Biochemist: The target is a dehydratase from Verrucomicrobiota: MKARYFDDLKIGDRFKSEPVRVTEKKLIEFSRKFDPQMFHLSRKEAQQTIFKGLTASGWHTAALTMRLFVQTLNFAKGAIGLGVDNLRWPHAVRPGDVLTVETKILRLRASRSRPRYGIIRLRNVTTNQRGEVVQTMLASALVRRRLRRRPQKRSGRVLRESKRGKDISHSKRPRRKTRR

The starting design is a 74-residue minibinder: SSDADEENFDQLLELAEHQDASDESKAALVKLIRDSRKEVRKAAASGSGSDKVATVAYEKIFKFMAKNGMYIQY

Modelled complex:
């Protein structure tokens, strides 16, 4: 599968993942390690709660969503997260559920401080086999831009400047001409 | 059990109080929870199907919450 760059994206682009099945074994295994609450571990005990049976930890749903997102978007050399907002779990995930993730690109902008990167804003919505939303989130990430020609080094500079976002577009700066 | 269901409905009322939602939405949720509690109590008193009535009630409550932008952390 071809790696994806910032330059391959448009605002409004939508991506849909392959499905993943949540088995009871993996659900319990995750929770034993990371969220060992009784309603994630014991069918019998979970039956007495408002959940009326085993539910996956919301963090397990988040981990699966991340995996599906990474596999689907396949950003070149990875994307670096800048945070997650509005992480919510509207419906439970239960043993046997099949999850898919839909990613929508909400915003794109070139990074001012790192011109080889763009910043994306996206929404991930995870649904089960019944079309119920089991997780929503908003996220921002740094994504690599395709390589450009190296910025032209200025001739005759004795001072090295650490310049972020060197202008690699065609410069309109006048070239020095012999004047008279 | 009906004791578990009483505790569960108390928990649901507390969850409703802490939702980041309009007063109108919270009031509608509280009414749904209270009406559901009455149905479960009635089924328990008649000795028929109270566990099933409670299960349906909880599912209805969660569906209402999700539809109205109210959440719990699983």

How does it sit on the target?

Structural biologist: Every structure and binding outcome here is a computer prediction, not a measurement. The binder's first and third helices meet the target loop carrying I50, F51 and K52. Its tail, Y71 to Y74, lies against target F51 and a second loop, R88 to A92.

Biochemist: Would A66P+M70L+Q73P make the binder better?

Structural biologist: Probably not; it looks worse. Binder A66, in helix 3, rests on target P90 and H91, and binder Q73 on target W89, while M70 has no lasting contact. The mutant cannot be placed reliably, and no single mutation can be blamed.

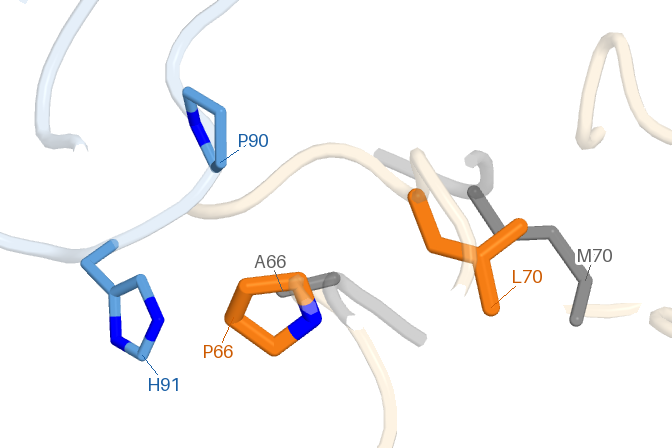
A66P and M70L are shown with target P90 and H91, with old side chains in gray, new ones in orange and target residues in blue. Dashes in these pictures mark polar contacts in a single prediction; the text counts only contacts that most of the models share.

Biochemist: Suppose N8V were present. Would this be a poorer binder?

Structural biologist: Yes, it is predicted to be poorer. Binder N8, in helix 1, hydrogen-bonds to the backbone of target Q48 and lies against T49 and I50. With valine, no dependable binding arrangement emerges. Its side chain cannot form that hydrogen bond, which may explain the loss.

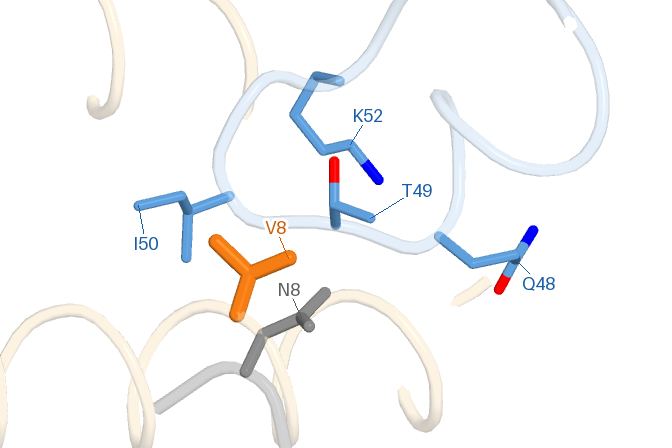
N8V is shown with target Q48, T49, I50 and K52.

Biochemist: Should F62D be avoided?

Structural biologist: Yes, predicted binding drops. Binder F62, in helix 3, covers target I50 and F51, whereas the mutant's placement is uncertain. Burying a charged aspartate against such greasy side chains is probably costly.

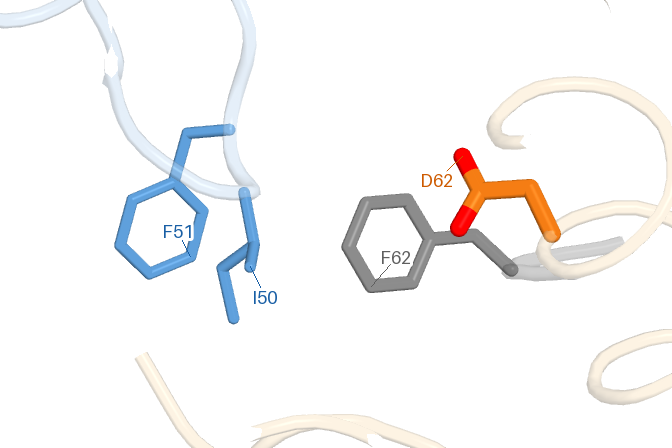
F62D is shown with target I50 and F51.

Biochemist: Would A4L+A66L improve the binder?

Structural biologist: Probably not; it looks worse. Binder A4, in helix 1, only grazes target Q48, while A66 sits against target P90 and H91. The larger leucines might crowd the interface, but there is no trustworthy complex to show this, and their effects cannot be separated.

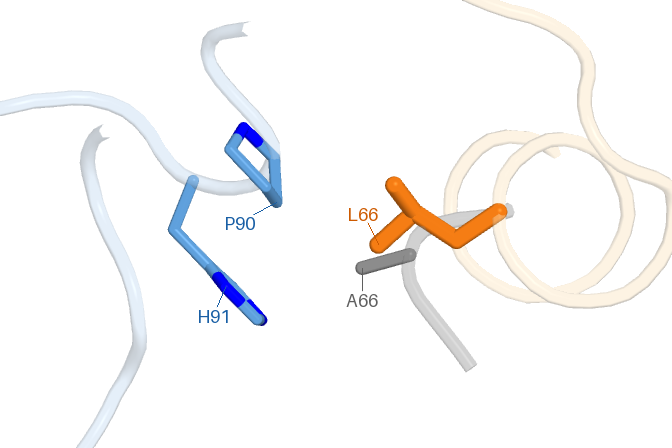
A66L is shown with target P90 and H91.

Biochemist: Suppose the design carried T55W+Y74N. Would it bind less well?

Structural biologist: Yes, weaker binding is expected. Binder T55, in helix 3, just brushes target K52. The terminal Y74 nestles among target F51, W89, H91 and A92, and its backbone hydrogen-bonds to that of target G58. The mutant has no clear placement. Losing the tyrosine ring is a plausible cause, though the added tryptophan could also matter.

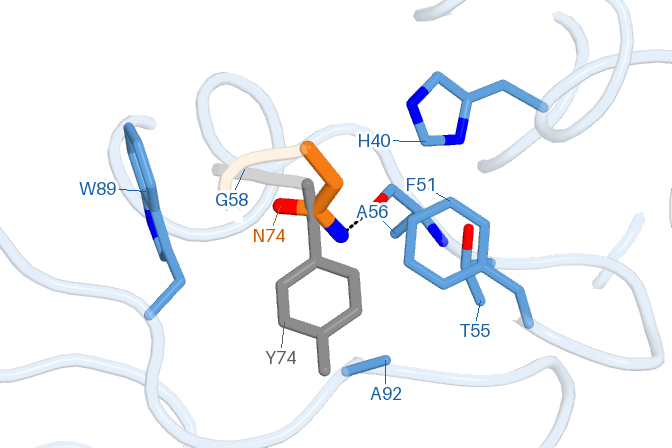
Y74N is shown with target H40, F51, T55, A56, G58, W89 and A92.

Biochemist: Should Q11I+T55S+Y71D be avoided?

Structural biologist: Yes, computed binding falls. Binder Q11, in helix 1, and T55 only skim target I50 and K52, respectively, but Y71 leans on target R88 and P90. How the mutant sits is unresolved. Aspartate lacks tyrosine's broad packing surface, which makes Y71D a suspect, though it is not isolated here.

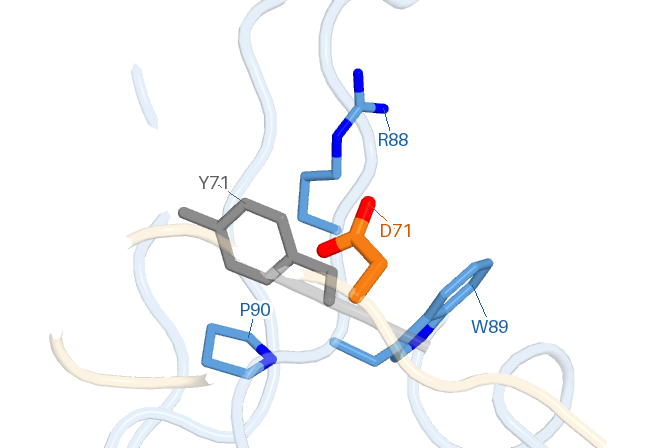
Y71D, overlaid on the starting design's pose, is shown with target R88, W89 and P90.

Biochemist: Would Y74W make the binder better?

Structural biologist: Probably not; it looks worse, so the starting design remains the current lead. Tyrosine fits among target F51, W89, H91 and A92, but tryptophan yields no convincing complex. Being aromatic seems insufficient here; tyrosine's shape or hydroxyl may matter too.

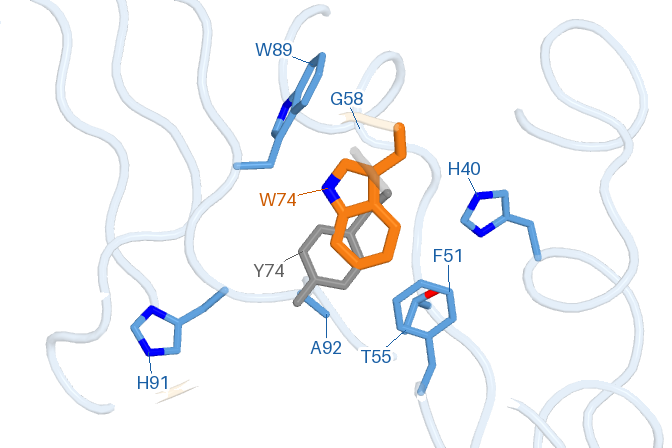
Y74W is shown with target H40, F51, T55, G58, W89, H91 and A92.

Biochemist: Suppose A57L+A66P were present. Would the binder be poorer?

Structural biologist: No, it is predicted to be better, and this becomes the current lead. Binder position 57, in helix 3, has no persistent target contact as alanine or leucine. At 66, proline keeps alanine's contact with target P90 but not H91. Leucine might stabilize the binder, or proline might orient the nearby tail, but the contacts don't explain the gain. A66P also appears in a poorer design, so it cannot simply take the credit.

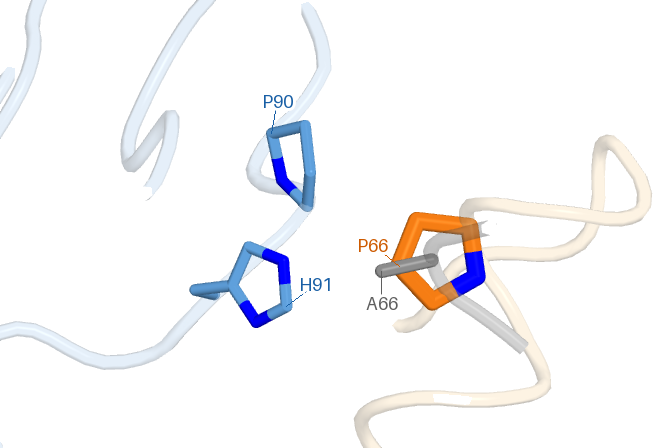
A66P is shown with target P90 and H91.

Biochemist: Should E17K be avoided?

Structural biologist: No, it boosts predicted binding and joins the current lead. Binder position 17, in helix 1, makes no sustained contact with the target before or after. Reversing its charge could alter electrostatics within the binder, but the interface offers no direct explanation.

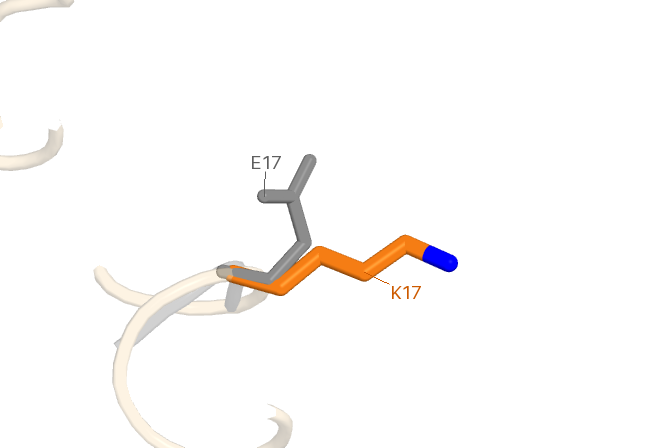
E17K is shown with no target residue near enough to draw.

Biochemist: Would P66Y improve on that?

Structural biologist: Probably not; it looks far worse. Tyrosine touches target P90, as proline does, and binder D5 gains a salt bridge to target K52. However, binder Y71 loses its own contact with P90. The bulky ring may disturb how the tail sits, at a cost the salt bridge cannot repay.

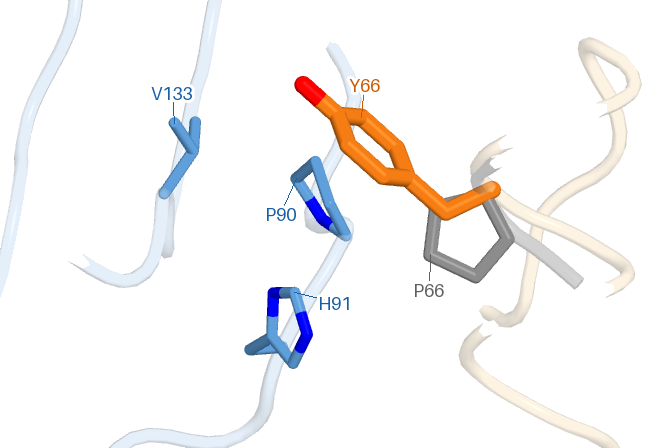
P66Y is shown with target P90, H91 and V133.

Biochemist: Suppose Y58W+P66S+Y74Q were present. Would the binder be poorer?

Structural biologist: Yes, much poorer in the prediction. In the current lead, Y58 on helix 3 lies across target I50 and K52, P66 meets target P90, and Y74 fills the site beside target W89. With all three replaced, the binder finds no reliable position. Losing Y74 fits the earlier setbacks, but any of the three could contribute.

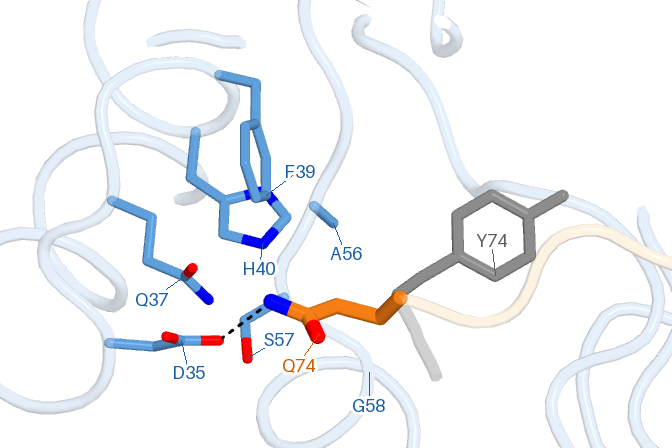
Y74Q is shown with target D35, Q37, F39, H40, A56, S57 and G58.

Biochemist: Should F62L be avoided?

Structural biologist: No, modelled binding improves, and the mutation is carried forward. By this stage binder F62 contacts only target I50. Leucine keeps that contact, and neighboring binder K63 gains a salt bridge to target E132. Unlike aspartate, leucine preserves the hydrophobic surface, and its smaller size may let the helix settle more favorably.

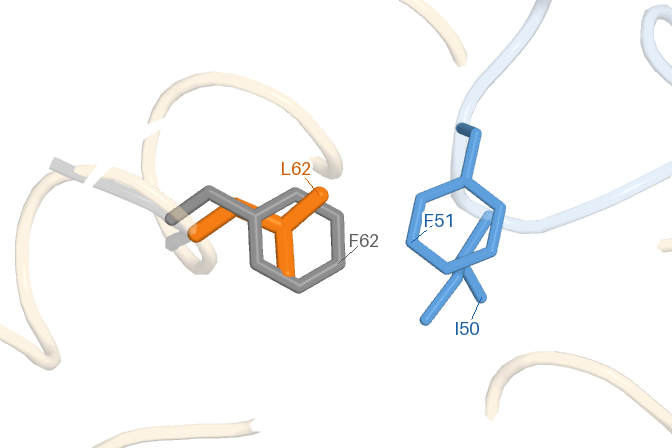
F62L is shown with target I50 and F51.

Biochemist: Would D5E+S50E+K52A make the binder better?

Structural biologist: Probably, yes, and all three enter the current lead. Binder D5, in helix 1, hardly reaches target K52, whereas the longer E5 forms a salt bridge with it. The binder's own positions 50 and 52, in helix 3, have no stable target contact in either form. The bridge is an appealing explanation, but the gain belongs to the set.

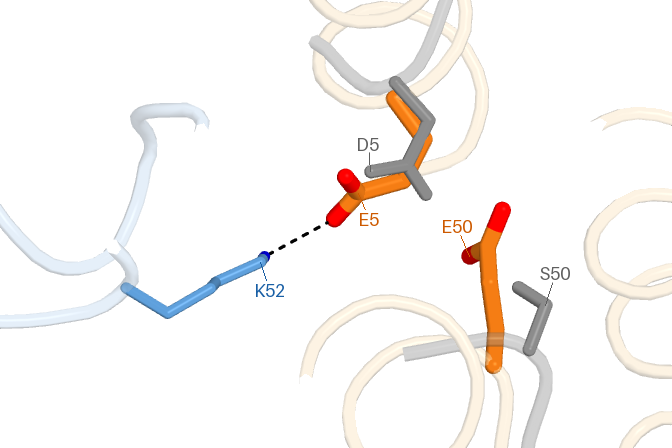
D5E and S50E are shown with target K52.

Biochemist: Suppose Y74G were present. Would binding suffer?

Structural biologist: Yes, a large loss is predicted. Tyrosine's packing and its backbone hydrogen bond to target G58 give way to glancing contacts with target D35, Q37, H40, G58 and W89. Binder Q73 also loses its hold on W89. This suggests that the ring anchors both its own backbone and its neighbor.

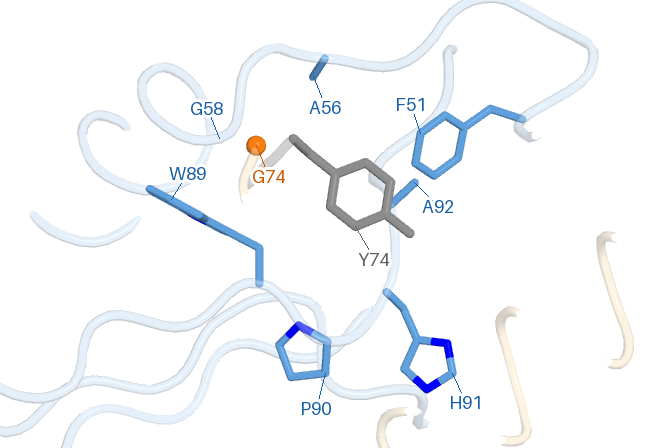
Y74G is shown with target F51, A56, G58, W89, P90, H91 and A92.

Biochemist: Should Y58R be avoided?

Structural biologist: Yes, predicted binding drops sharply. Binder Y58 offers a flat ring to target I50 and K52, and with arginine there is no credible placement. It probably packs less well and brings a positive charge close to that lysine.

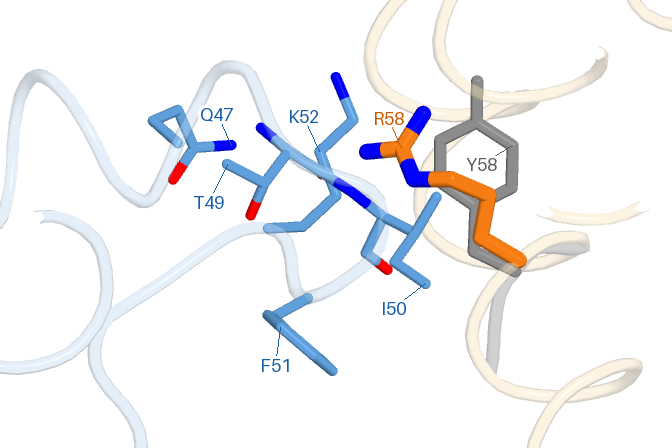
Y58R, overlaid on the current lead's pose, is shown with target Q47, T49, I50, F51 and K52.

Biochemist: Which design is best overall?

Structural biologist: The one carrying D5E+E17K+S50E+K52A+A57L+F62L+A66P. It is predicted to bind far better than the start, with a confidently modelled interface.

Its sequence is: SSDAEEENFDQLLELAKHQDASDESKAALVKLIRDSRKEVRKAAASGSGEDAVATVLYEKILKFMPKNGMYIQY

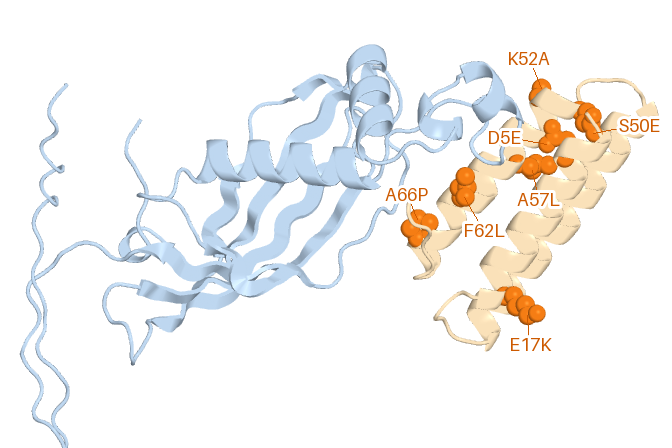
The final complex is shown with the target in pale blue, the binder in pale orange and side chains that differ from the start as orange spheres.

Biochemist: So what does this target want from a binder?

Structural biologist: The predictions favor hydrophobic cover for target I50, supplied by binder L12, Y58 and L62, with N8 hydrogen-bonding to the target backbone nearby. At 62, leucine does better than phenylalanine, and aspartate does worse. Complementary charges flank this patch: binder E5 and D51 pair with target K52, and binder K63 with target E132.

Along the target's R88 to A92 loop, they favor a compact residue at binder 66, proline in the best design, and an intact tail. Binder Y71 rests on target R88 and P90, Q73 on target W89, and I72 on nearby target F51. Y74 appears to be the tail's anchor, since every design replacing it fares worse.

On the binder, the predictions argue against valine at 8, arginine at 58, aspartate at 62, tyrosine at 66, and either tryptophan or glycine at 74. Positions without steady target contact can also help, as E17K suggests.